# Mutational analysis of a nanobody against a Bacillota metal-binding protein

The starting design is a 119-residue nanobody modelled against a metal-binding protein from Bacillota, which it meets with CDR2, CDR3 and part of its framework.

Target sequence: MWHYKRKNTGERKMDFIEEAKKLGFSDAAVMKTDKLVFVPEYRVFCEENACGNYDKNPACPPESGTVEEMKERALGYENTLVLQTTQDRLMDYRKAKLAHNKLTEQFAEKMKECGKTDLLIMSAGPYKHNSCMSAYCVDAQKMADAVGMQCWTNDGKFRYFSQILFRE

Starting nanobody: EVQLVESGGGLVQAGGSLRLFCAASGFTVSNSSMAWLRQAPGKRREWVALITSGGTTRYAKSVKDRFTISRDNAKNTVSLQMNSLKPEDTAIYFCAKLDREFQFQGISWGQGTQVTVSS

A model of the two together, with the target as the first chain:
Amino acid sequence: MWHYKRKNTGERKMDFIEEAKKLGFSDAAVMKTDKLVFVPEYRVFCEENACGNYDKNPACPPESGTVEEMKERALGYENTLVLQTTQDRLMDYRKAKLAHNKLTEQFAEKMKECGKTDLLIMSAGPYKHNSCMSAYCVDAQKMADAVGMQCWTNDGKFRYFSQILFRE
Amino acid sequence: EVQLVESGGGLVQAGGSLRLFCAASGFTVSNSSMAWLRQAPGKRREWVALITSGGTTRYAKSVKDRFTISRDNAKNTVSLQMNSLKPEDTAIYFCAKLDREFQFQGISWGQGTQVTVSS
């Protein structure tokens, strides 16, 4: 388990995993960004434009970049904080997704307060200026497996993911 | 209320075929991205096949060219044709409706249907 702790230089330290759970995430974990799996075939979901953002939102393809360009951008950050919210039942998944992205934004601000000022956010769907995990073509199931989280389940629960990528 | 009910599982010999069905209610499958997942004993759940709202399909490498996902808009169902079955395909198979951002913000549904492939 990776966490951020105070150094002898007087810098503030934070246990990112514990603090993310206190903020409201159901789970959180840190992994190396180079362990993410990128699947170029997933770009087809953006190109089908089901969400309406393709070729209209600068954070989305094609303006955001090719799969290769976006992968290289992500790999500029050594670590990724994987953040999950879980709902027992999807009553309004749009509200749940919005709430998840607001928590992610709030936690990114806490990370900046602790000295992590250069962050890349992969949101749950497009959110403000952030590209979503789908735009990066991240395999969310393999990401979840790598950190011991559930992704796709038959337990009647809904799970949203985001990532905050950061440097050492 | 979104509901998905999987059916069509059973016991089949290696090399055989089986067709799974997913009956959907509370939404229209023709406007949705849908997937089949599976979970083998002692393994984590994995995606097997997906179909976008526009009809584009993708398959996991382990099942490509053997499995076919399709939709029946008149019946509001999704199906998975599984050919050339192997013992490694033994798993509980689940149908899922994908979020519009597809792969990881959505509903995992149903109790699943057991497929057992014997030699």

Numbering is sequential along each chain and follows no antibody scheme. All structures, and all verdicts on whether binding strengthens, weakens or holds, are computed rather than measured.

CDR2 lies against the target helix bearing Val44, Phe45 and Glu48, while the framework covers target Trp152 and forms a salt bridge with Asp145. CDR3 reaches target Lys97, the loop around Gly125, Ser134 and the strand containing Tyr160. Each step mutates the baseline, the best nanobody so far.

## 1. Positions 101, 103 and 106

The first step mutates glutamate 101 to aspartate, glutamine 103 to proline and glycine 106 to alanine. On the target, the glutamate contacts Lys97, Gly125, Pro126 and Ser134, the glutamine meets Tyr42 and Val138, and the glycine grazes the Tyr160 strand.

Predicted affinity rises, and this design becomes the baseline. In a shifted pose, the aspartate keeps the salt bridge to target Lys97, the proline rests on Phe45 and the alanine on Trp152. The new packing may help, but no single mutation can be credited.

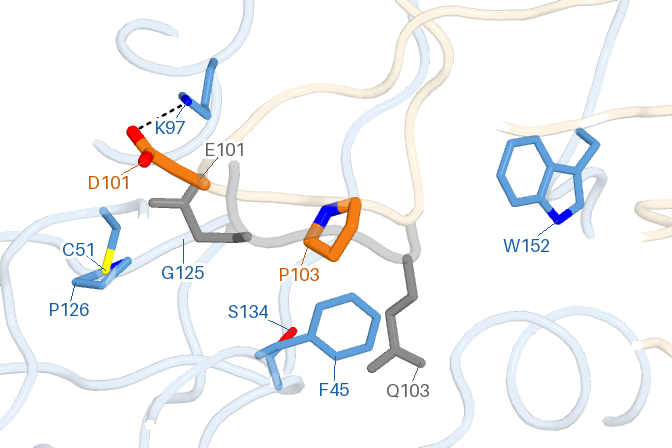
Glutamate 101 to aspartate and glutamine 103 to proline, with old side chains gray, new ones orange, and target residues, including Phe45 and Lys97, blue. Throughout, dashed lines are the polar contacts of just the one model drawn; the discussion ignores those that don't recur across predictions.

## 2. Positions 103, 104 and 105

This step changes proline 103 to glutamine, phenylalanine 104 to valine and glutamine 105 to lysine. The outgoing residues touch, respectively, target Phe45, Tyr42 and Ala140, and Phe158 through Tyr160.

The variant underperforms badly in silico and is discarded. The lysine retains a hydrogen bond to the target Arg159 backbone but loses the strand packing, and binder Arg100 approaches the like-charged target Arg94. Either could contribute.

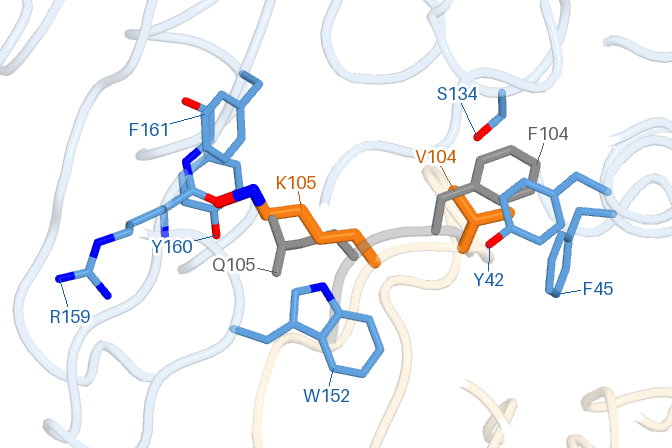
Phenylalanine 104 to valine and glutamine 105 to lysine near target Tyr42 and Arg159, with the old binder overlaid on the new pose.

## 3. Position 100

Mutating arginine 100 to phenylalanine replaces a residue that touches target Ala50 and hydrogen-bonds to its backbone.

Predicted affinity falls, so arginine stays. The ring still touches target Ala50, but the hydrogen bond is gone, a likely cause.

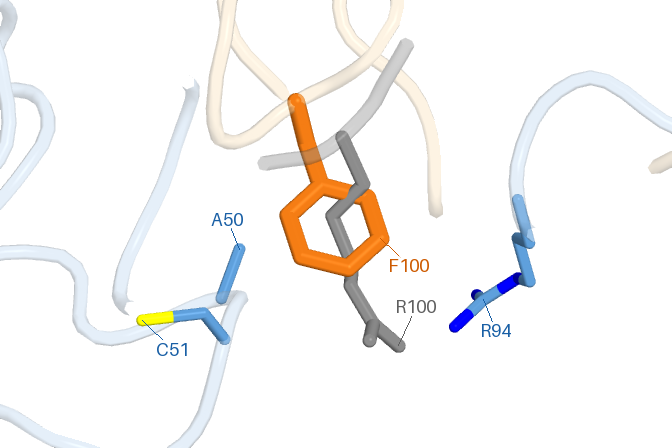
Arginine 100 to phenylalanine beside target Ala50, Cys51 and Arg94.

## 4. Position 107

The mutation of isoleucine 107 to glutamate alters a side chain lying against target Tyr93 and Phe158.

It is predicted to destabilize the complex and is dropped. Of those target rings, glutamate keeps only Tyr93, and its charge probably suits this aromatic patch poorly.

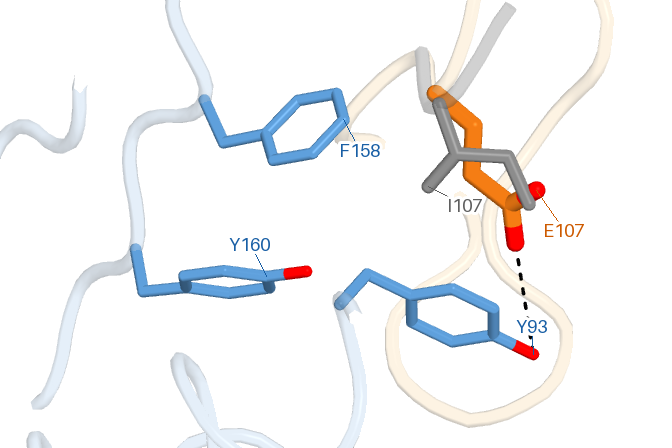
Isoleucine 107 to glutamate beside target Tyr93 and Phe158.

## 5. Positions 101 and 107

Here aspartate 101 to phenylalanine is paired with isoleucine 107 to threonine. The aspartate touches target Cys51 and pairs with Lys97; the isoleucine contacts target Tyr93 and Phe158.

The design is predicted to bind far worse, and the baseline stands. The new ring reaches target Ala50, Cys51 and Tyr93 but cannot form a salt bridge, while threonine scarcely meets Phe158. The lost charge pair plausibly outweighs the added packing.

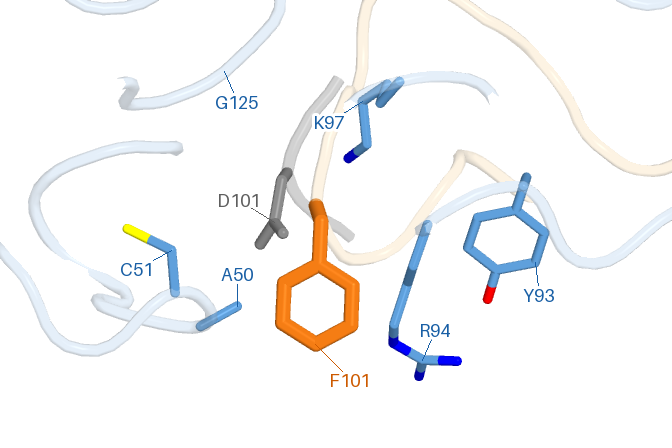
Aspartate 101 to phenylalanine among target Cys51, Tyr93 and Lys97.

## 6. Position 105

Changing glutamine 105 to proline affects a residue that runs along target Phe158 through Tyr160 and hydrogen-bonds to the Arg159 backbone.

The result is inferior by the score and is set aside. Proline touches only target Tyr160. It cannot donate a hydrogen bond, which probably loosens the hold on this strand.

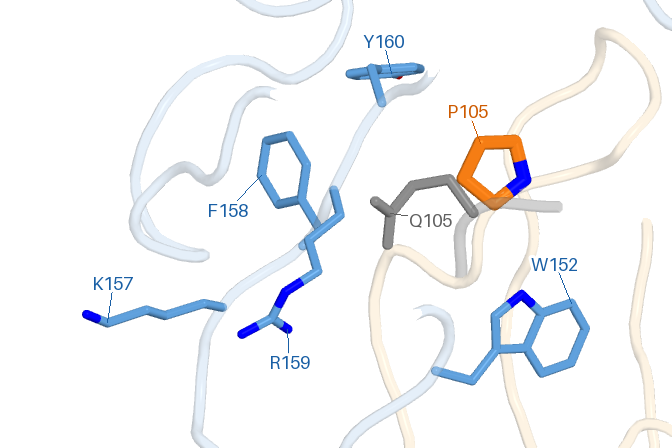
Glutamine 105 to proline along target Phe158, Arg159 and Tyr160.

## 7. Positions 54 and 102

This step combines glycine 54 to aspartate with phenylalanine 102 to glycine. The original glycine brushes target Glu48, while the ring sits among target Ala124, Met133, Tyr160 and Phe161.

Predicted affinity falls steeply, and neither mutation is kept. Binder Asp54 finds no stable partner, and binder Gly102 only skims target Ser134. Both the vacated space and repulsion from target Glu48 are plausible causes.

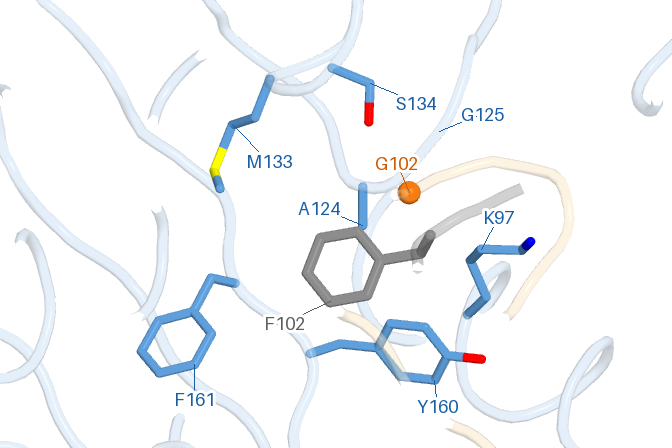
Phenylalanine 102 to glycine among target Ala124, Met133 and Tyr160.

## 8. Position 104

Next comes phenylalanine 104 to glycine, at a position touching target Tyr42 and Ala140.

The variant underperforms in silico, leaving the baseline unchanged. Glycine hardly reaches the target. Binder Trp47 and Leu50 gain contact with target Tyr42, apparently without making up for the missing side chain.

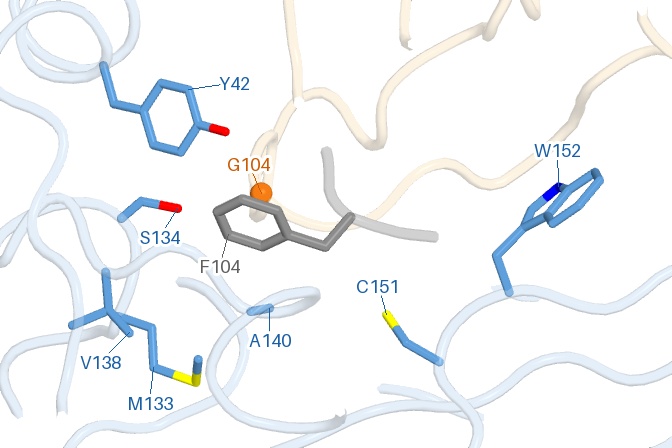
Phenylalanine 104 to glycine near target Tyr42, Ser134 and Ala140.

## 9. Positions 56 and 107

The mutations are threonine 56 to asparagine and isoleucine 107 to asparagine. The threonine touches target Val44 and hydrogen-bonds to Glu48; the isoleucine lies against target Tyr93 and Phe158.

Predicted affinity is essentially unchanged, and the baseline is retained. Binder Asn56 reproduces the threonine's contacts, and binder Asn107 keeps target Phe158. This suggests that the penalty in step 4 reflects charge more than polarity.

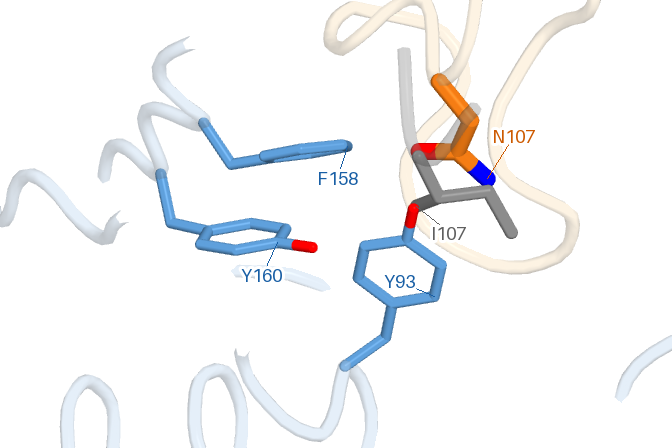
Isoleucine 107 to asparagine beside target Tyr93 and Phe158.

## 10. Position 103

Mutating proline 103 to aspartate replaces a ring that rests on target Phe45.

The change is predicted to destabilize the complex greatly and is rejected. The aspartate leaves target Phe45 and hydrogen-bonds through its backbone to Ser134, while binder Arg100 again nears target Arg94. Together with step 2, this suggests that proline holds CDR3 in a favorable shape.

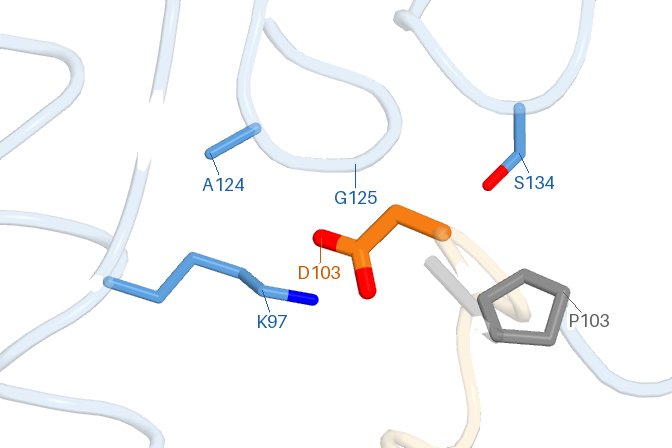
Proline 103 to aspartate near target Gly125 and Ser134, with the old binder overlaid on the new pose.

## 11. Positions 101, 102 and 105

This step takes aspartate 101 to tyrosine, phenylalanine 102 to glycine and glutamine 105 to lysine. Their baseline partners on the target include Lys97, Met133 and Arg159, respectively.

The design is predicted to bind worse and is not adopted. Tyrosine touches target Cys51 but loses the salt bridge, and the other new residues make only glancing contact. The contacts do not explain why the penalty is milder than in steps 5 and 7.

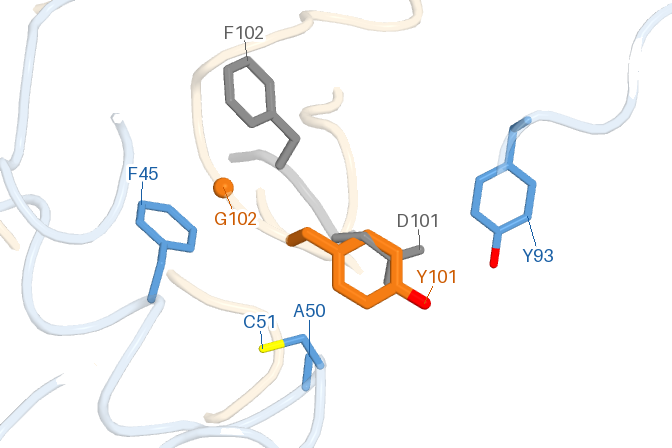
Aspartate 101 to tyrosine and phenylalanine 102 to glycine near target Phe45 and Cys51, with the old binder overlaid on the new pose.

## 12. Position 102

The mutation of phenylalanine 102 to glutamate replaces the ring lodged among target Ala124, Met133, Tyr160 and Phe161.

The variant outperforms the baseline in silico and succeeds it. Glutamate stays against target Ala124 and Met133 and hydrogen-bonds to the backbones of Gly125, Met133 and Ser134, as well as the Ser134 side chain. Backbone amides and a hydroxyl are good partners for a carboxylate, so the ring probably left polar groups unused.

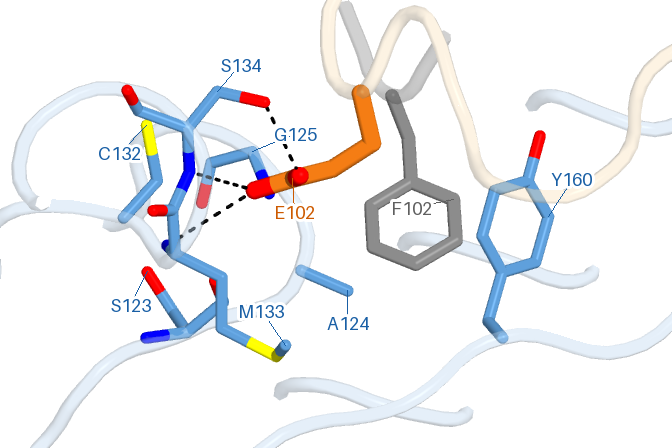
Phenylalanine 102 to glutamate among target Gly125, Met133 and Ser134.

## 13. Positions 99 and 102

Aspartate 99 to isoleucine accompanies glutamate 102 to glutamine. The aspartate pairs with target Lys97 and hydrogen-bonds to Tyr160, while the glutamate makes the network just described.

The pair is far inferior by the score, so both acids remain. Isoleucine touches target Phe158 and glutamine target Tyr160, with none of the former polar bonds. Negative charge appears important at one or both positions.

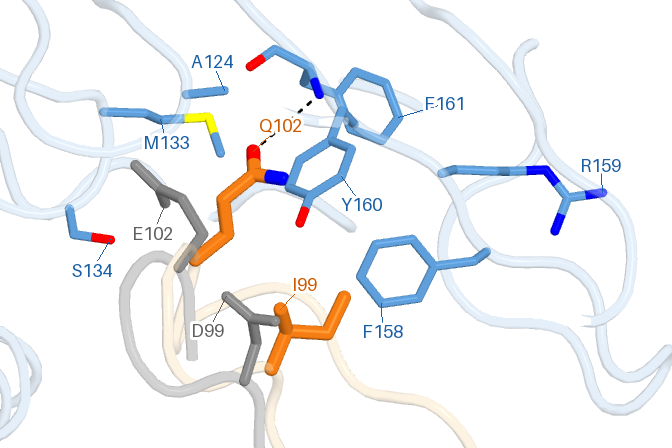
Glutamate 102 to glutamine and aspartate 99 to isoleucine near target Ser134, Phe158 and Tyr160.

## 14. Positions 53 and 104

This step changes serine 53 to threonine and phenylalanine 104 to valine. The serine grazes target Glu48, and the phenylalanine now contacts target Tyr42, Phe45 and Trp152.

The design is predicted to bind better, and both mutations enter the baseline. Threonine hydrogen-bonds to target Glu48. Valine fits against target Tyr42, Met133 and Ser134, its backbone bonding to Ser134. Either may be responsible. The same valine appears in step 2, so that loss probably reflects its companion mutations or the earlier loop.

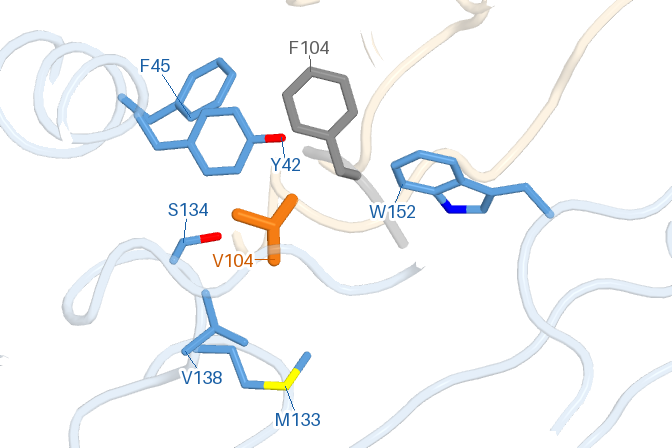
Phenylalanine 104 to valine among target Tyr42, Met133 and Ser134.

## 15. Positions 50 and 99

Leucine 50 to glutamate is combined with aspartate 99 to glutamate. The leucine covers target Tyr42 and Phe45, and the aspartate engages target Lys97 and Tyr160.

Predicted affinity falls sharply, and the baseline holds. Binder Glu99 preserves the aspartate's interactions, whereas binder Glu50 hardly meets target Phe45. Trading hydrophobic packing for a charge at position 50 is therefore the likelier cause.

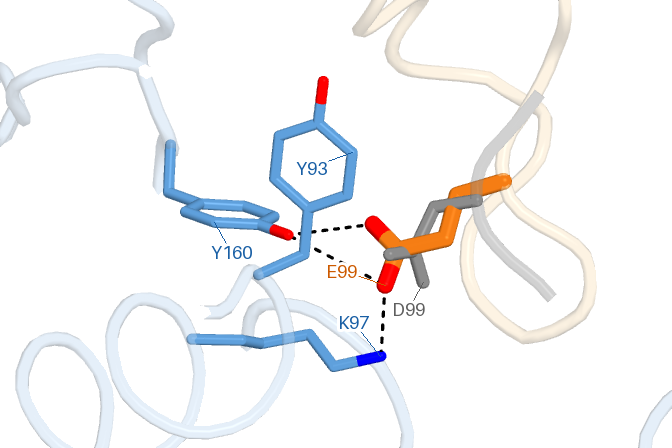
Aspartate 99 to glutamate beside target Lys97 and Tyr160.

## 16. Position 54

Mutating glycine 54 to serine adds a side chain where the binder backbone hydrogen-bonds to target Glu48.

The variant performs about equally in silico, and glycine stays. Serine keeps that bond and adds its own to target Glu48, perhaps gaining little because water competes for such groups.

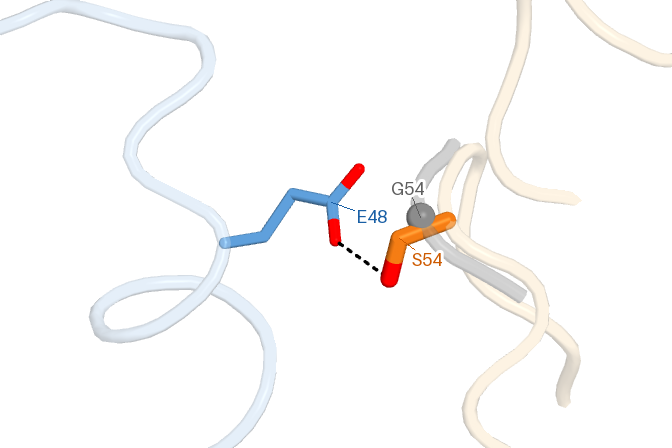
Glycine 54 to serine beside target Glu48.

## The final design and the target's preferences

The best design comes from step 14 and is predicted to bind far better than the start, with a confidently modelled interface. It carries Thr53, Asp101, Glu102, Pro103, Val104 and Ala106.

Final nanobody: EVQLVESGGGLVQAGGSLRLFCAASGFTVSNSSMAWLRQAPGKRREWVALITTGGTTRYAKSVKDRFTISRDNAKNTVSLQMNSLKPEDTAIYFCAKLDRDEPVQAISWGQGTQVTVSS

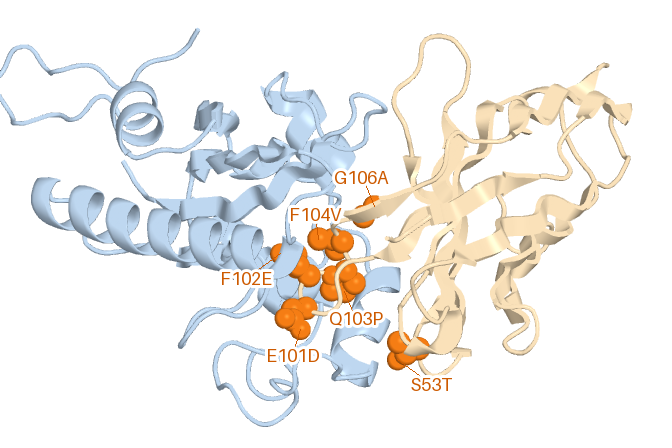
The final complex, with the target pale blue, the binder pale orange and side chains that differ from the start as orange spheres.

The predictions favor a CDR3 with precisely placed acids. Binder Asp99 and Asp101 pair with target Lys97, and binder Glu102, the only improvement isolated by a single mutation, bonds to target Gly125, Met133 and Ser134. Hydrogen-bond donors are preferred at binder positions 100 and 105, where arginine and glutamine meet the target backbone.

Around target Tyr42 and Phe45, the models favor nonpolar side chains, supplied by binder Leu50, Pro103 and Val104. Binder Ala106 and the framework cover target Trp152, while small, neutral CDR2 residues hydrogen-bond to target Glu48.

The predictions disfavor acids beside the target's aromatic rings, at binder positions 103, 107 and probably 50. They also count against glycine at 104 and probably 102, proline at 105, and designs that give up a salt bridge to target Lys97 for hydrophobic bulk.